Biochemist: The target is a DUF2023 domain-containing protein: MQILLHHVYEYNKGLRSLVLHTMSSNERFKTEELLTRKGISYSLQYVNSNKINVFFGKEQCIKIIKSFGEKSLSNFTDEEDFILGVMLGYDRTQQCDRYIKRKGLDPKFIEKKQIS

The starting minibinder is: SQELLEELDRRYAPIFHEFYAVHDRLMEMLQDNPDLSDEERARVRERIRENKAAFQAVFRRFERELAEIRRQ

All structures and binding effects here are model predictions, so experiments might show something different.

The binder's Y20 rests against the target's R28 and F29. If it acquires Y20H, which way would predicted binding move?

Structural biologist: Sharply downward, with no reliable pose. Histidine is smaller and more polar, and probably covers that patch poorly. The starting design remains the parent, our best so far.

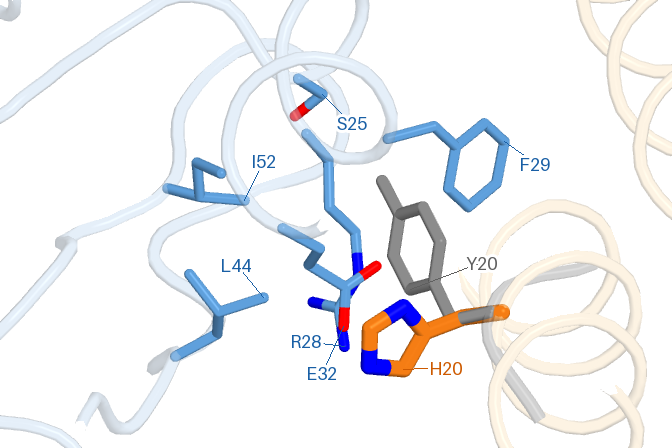
Y20H on the parent's pose near the target's R28 and F29, with the old side chain gray, the new one orange and target residues blue. Throughout, dashed lines are the polar contacts of just the one model drawn; only those that persist from model to model count as bonds in the text.

Biochemist: The backbone of binder A13 hydrogen-bonds to the target's S49. Would A13V strengthen the modelled grip?

Structural biologist: No, it weakens greatly, and the model cannot place the binder with confidence. Branched valine may crowd this close approach, and it suits helices less than alanine does.

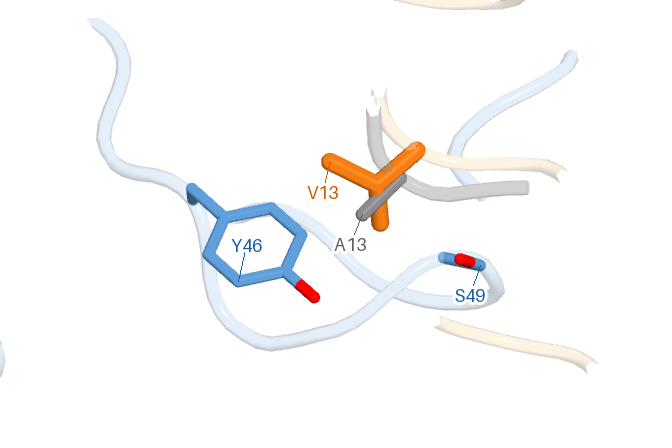
A13V beside the target's Y46 and S49.

Biochemist: Binder I48 and N51 just graze the target's E33 and F29, respectively. Is the predicted effect of I48F/N51F positive, negative or null?

Structural biologist: Strongly negative, leaving no dependable pose. There may be too little room for the rings, though this variant cannot separate their effects.

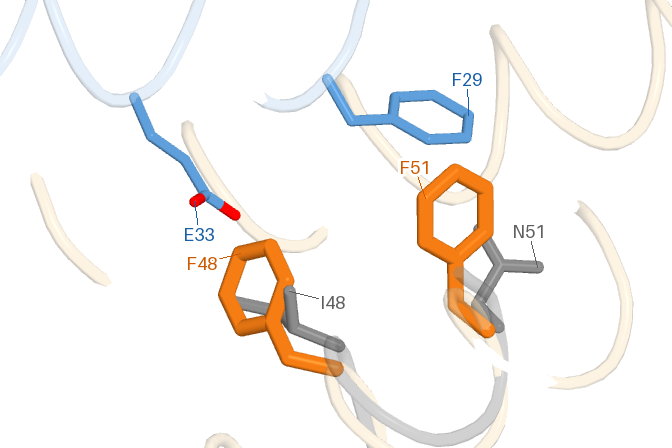
I48F/N51F on the parent's pose, with the target's F29 and E33.

Biochemist: Does Y20H/I48L, changing the ring on the target's R28 and F29 and the light contact with its E33, favour or disfavour modelled binding?

Structural biologist: It heavily disfavours it, and placement is again uncertain. Y20H does that alone, so we learn little about leucine.

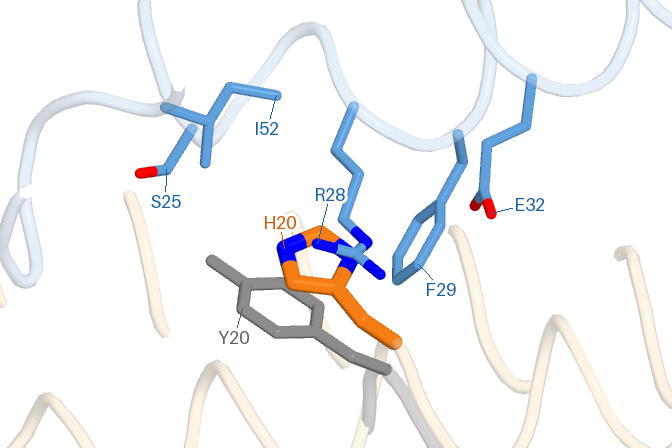
Y20H on the parent's pose, near the target's R28, F29 and E32.

Biochemist: Binder D24 forms a salt bridge with the target's R28 and lies close to its E32. What happens to predicted affinity with D24S?

Structural biologist: It rises, making this the new parent. Serine hydrogen-bonds to E32. Binder H23 also gains packing on the target's E32 and a hydrogen bond to its E33, while binder Q31 reaches the target's T36. Relieving repulsion between two acids apparently outweighs losing the salt bridge.

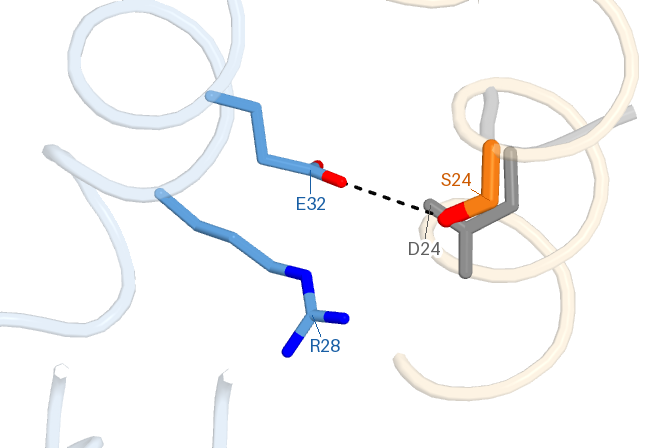
D24S with the target's R28 and E32.

Biochemist: Suppose this parent acquires I48F alone, where isoleucine brushes the target's E33. Where would computed binding go?

Structural biologist: Far down, with no trustworthy pose. One ring here is enough, perhaps because it crowds a charged group.

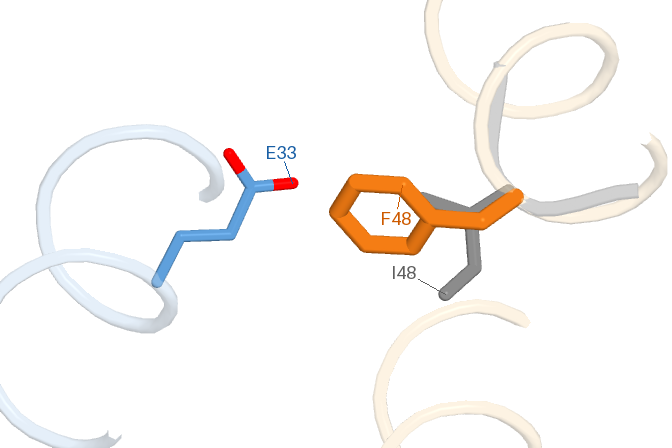
I48F on the parent's pose, beside the target's E33.

Biochemist: Binder H17 lies against the target's Y46. Would H17K tighten the predicted grip?

Structural biologist: Yes, and we carry it forward. Lysine still packs on Y46, while binder D9 gains the target's N48 and binder F59 loses its S25. A long, flexible, positive side chain may suit the aromatic ring, though the contacts don't settle why.

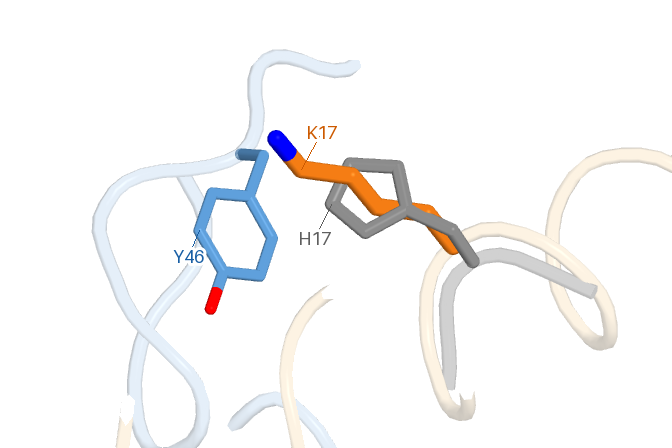
H17K against the target's Y46.

Biochemist: Now K17 packs on the target's Y46, and binder S24 hydrogen-bonds to its E32. Is K17N/S24E positive, negative or null for predicted affinity?

Structural biologist: Very negative. Asparagine scarcely reaches Y46, and glutamate finds no stable partner. Binder D9, Y20 and H23 also lose contacts. Both the shorter side chain and the return of an acid near E32 could contribute.

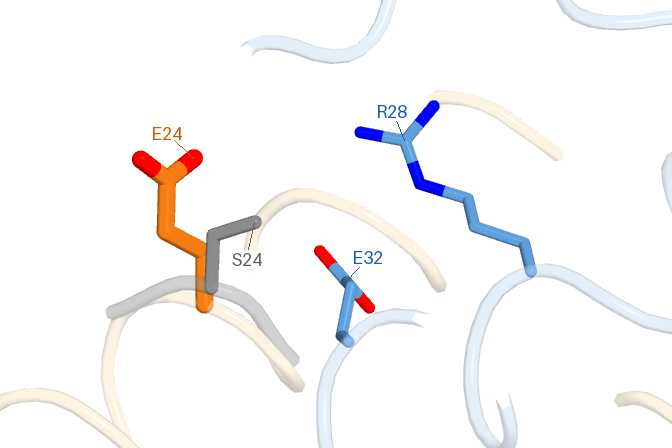
S24E with the target's R28 and E32.

Biochemist: Binder F19 skims the target's F29. Binder H23 packs against F29, E32 and E33, hydrogen-bonding to both acids. Does F19Y/H23K favour modelled binding?

Structural biologist: It strongly disfavours it, and no convincing pose emerges. Lysine matches the acids in charge but may not reproduce the ring's fit. The added hydroxyl at 19 could also be responsible.

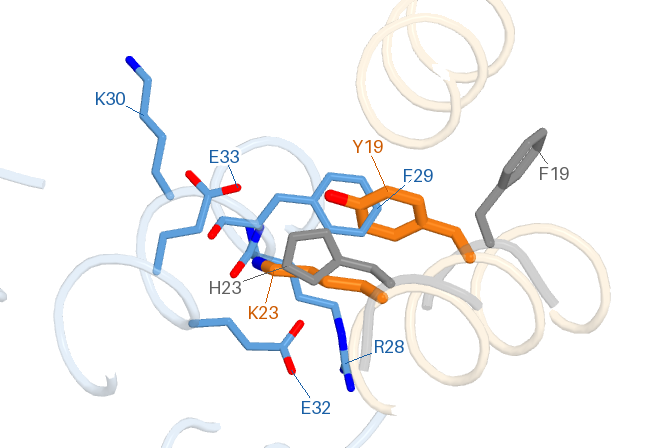
F19Y/H23K on the parent's pose, near the target's F29, E32 and E33.

Biochemist: Binder F55 also sits on the target's F29. What does F55I do to expected affinity?

Structural biologist: It falls steeply, without a well-defined pose. Isoleucine is hydrophobic too, so the ring's reach and flat face probably matter.

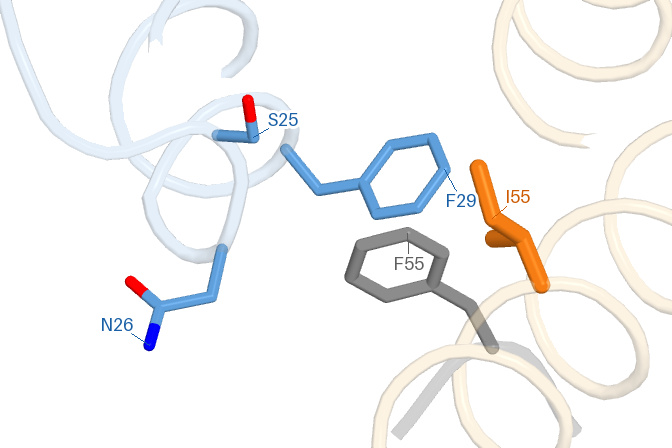
F55I near the target's S25, N26 and F29.

Biochemist: Binder Y20 now contacts the target's R28, F29 and Y46, and binder L66 grazes its N50. With Y20F/L66Q, which way would predicted binding move?

Structural biologist: Upward, so both mutations join the parent. Phenylalanine keeps those partners and glutamine hydrogen-bonds to N50, although binder D9 loses its hydrogen bond to Y46. The hydroxyl seems dispensable, and an amide plausibly suits asparagine, but neither mutation can take sole credit.

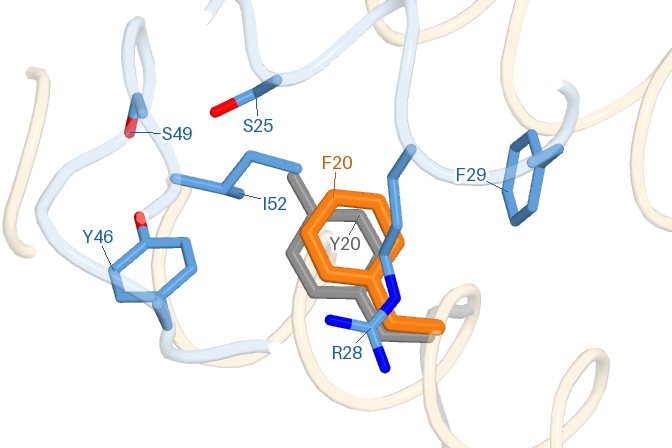
Y20F among the target's R28, F29 and Y46.

Biochemist: Would F20L, replacing that ring among the target's R28, F29 and Y46, strengthen the computed grip?

Structural biologist: No, it becomes much weaker. Leucine touches the target's R28 and L44 but leaves F29 and Y46, and binder H23 loses the target's E33. Binder F55 and F59 pick up the target's S25, which apparently cannot replace the aromatic packing.

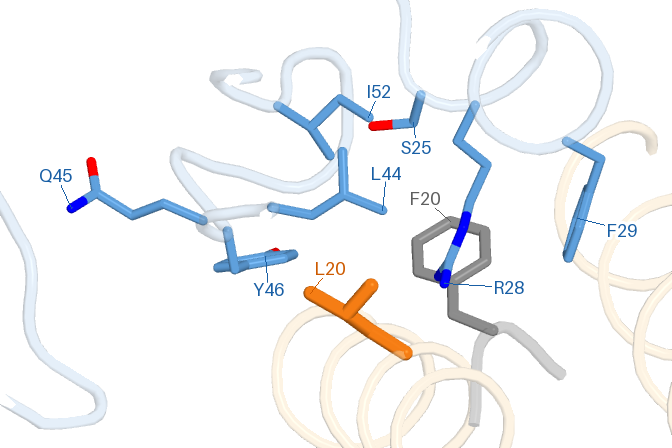
F20L near the target's R28, F29, L44 and Y46.

Biochemist: Binder Q31 leans on the target's T36. Is the predicted effect of Q31K positive, negative or null?

Structural biologist: Essentially null, so glutamine stays. Lysine makes no lasting target contact, while binder D9 regains its hydrogen bond to the target's Y46. The T36 contact probably contributes little.

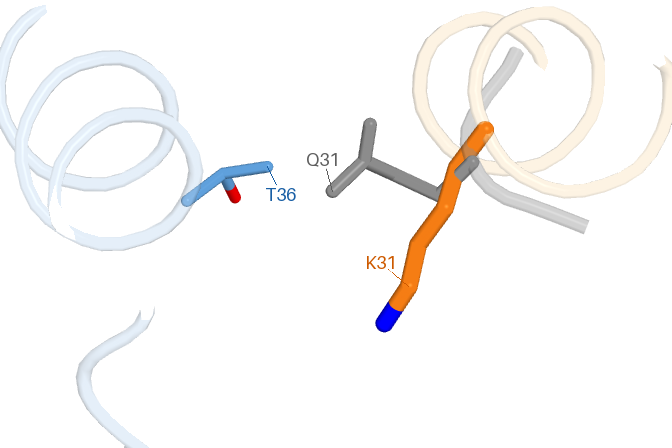
Q31K near the target's T36.

Biochemist: F20G removes the side chain that meets the target's R28, F29 and Y46. Does that favour or disfavour modelled binding?

Structural biologist: It disfavours it. Glycine's backbone hydrogen-bonds to R28, and binder D9, A13 and F16 gain backbone hydrogen bonds to the target's S49 or Y46. However, the ring's packing is gone, as are binder H23's bonds to both target acids. The loss is milder than with leucine, perhaps because the helix can resettle, so size alone doesn't explain this position.

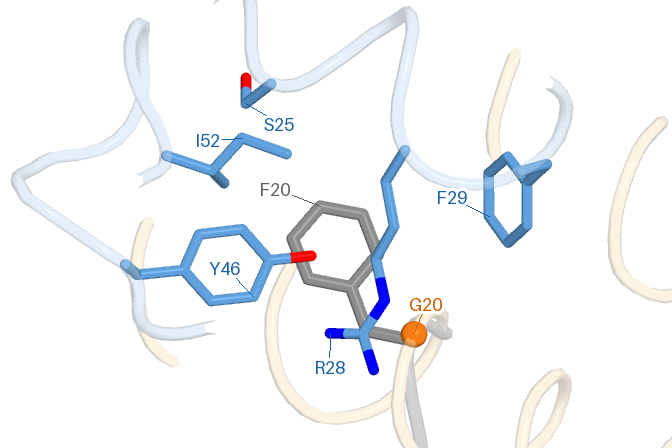
F20G near the target's R28, F29 and Y46.

Biochemist: Binder R47 has no persistent target contact, and binder F59 packs on the target's N26. What happens to predicted affinity with R47Q/F59W?

Structural biologist: It holds steady, and the parent stands. Glutamine stays clear of the target, while tryptophan covers its S25 as well as N26. There seems to be room for a larger ring, with no evident benefit from the pair.

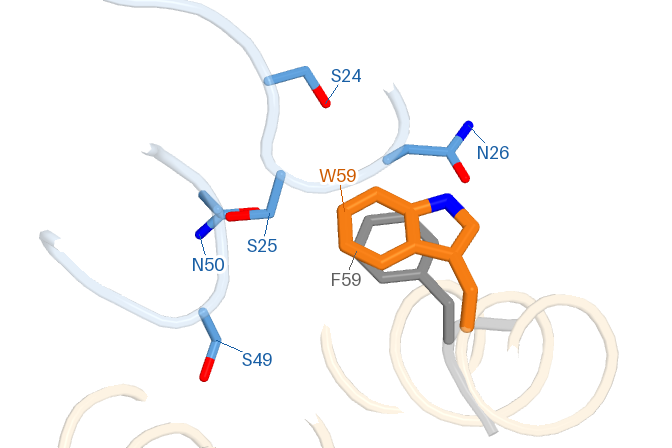
F59W beside the target's S25 and N26.

Biochemist: Binder M27 lies against the target's E33 and T36. If the parent acquires M27L, where does computed binding go?

Structural biologist: Probably nowhere, so we keep methionine. Leucine holds E33 and trades T36 for the target's E32, apparently an even exchange.

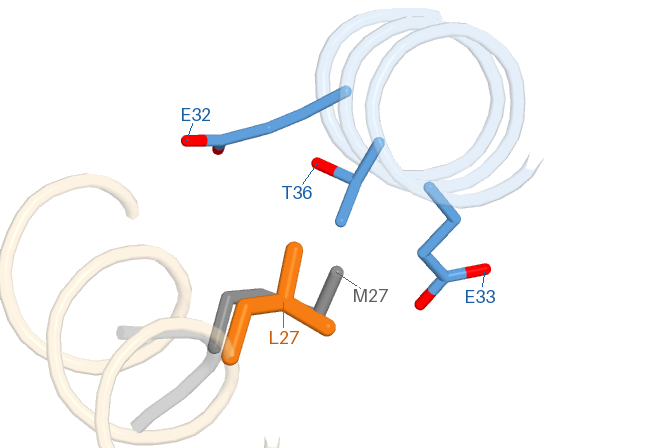
M27L with the target's E32, E33 and T36.

Biochemist: Binder N51 only brushes the target's F29. Would N51M strengthen the predicted grip?

Structural biologist: No, it stays roughly where it was, and asparagine remains. Methionine does pack on F29, but that ring already has several binder partners, so another may add little.

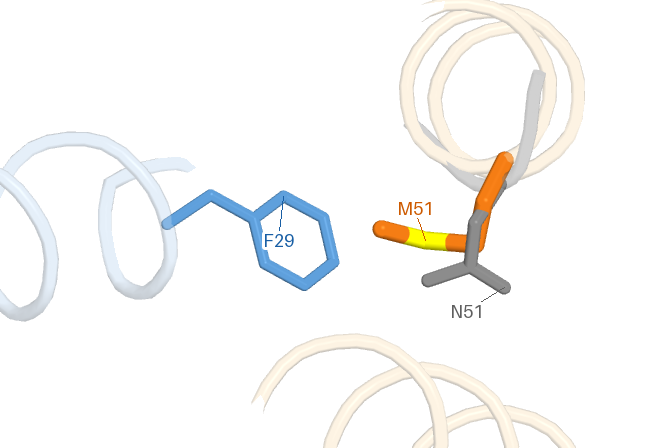
N51M beside the target's F29.

Biochemist: Binder F16 rests on the target's S49. Is F16Y positive, negative or null for expected affinity?

Structural biologist: Null, and it isn't kept. Tyrosine adds packing on the target's S25 and Y46 and a hydrogen bond to the S49 backbone. Binder D9 bonds to Y46 again, but binder F20 loses it, so gains and losses may cancel.

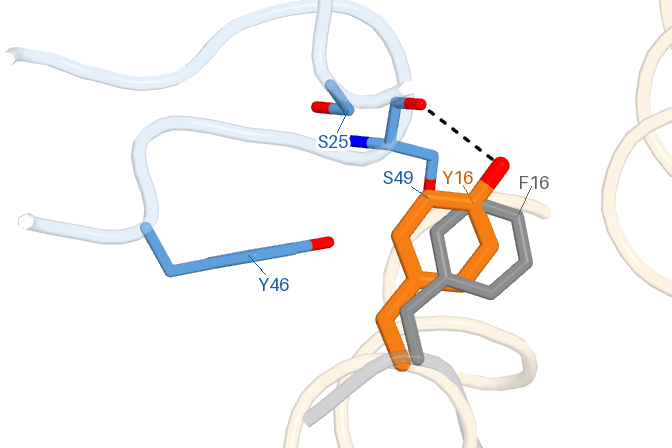
F16Y with the target's S25, Y46 and S49.

Biochemist: Which design comes out best overall?

Structural biologist: The one carrying H17K/Y20F/D24S/L66Q, which has a confident modelled interface and is predicted to bind far better than the start: SQELLEELDRRYAPIFKEFFAVHSRLMEMLQDNPDLSDEERARVRERIRENKAAFQAVFRRFEREQAEIRRQ

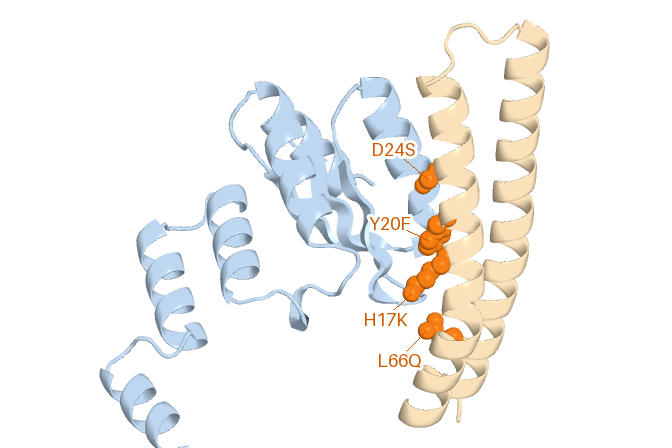
The final complex, with the target pale blue, the binder pale orange and side chains that differ from the start as orange spheres.

Biochemist: So what does this target want from a binder?

Structural biologist: The predictions favour phenylalanines at binder positions 20 and 55 around the target's F29, with F20 also reaching its R28 and Y46. Near the target's E32 and E33, they favour small, neutral S24 and retain the hydrogen-bonding H23. Along its Y46 to N50 stretch, they favour small A13 and long K17, with Q66 offering a hydrogen bond, though that mutation only appears alongside Y20F.

Binder positions 16, 27, 31, 51 and 59 accept some substitutions without predicted gain, even when contacts are added. The predictions argue against an acid at 24, valine at 13, phenylalanine at 48, and giving up the six-membered rings at 20 and 55.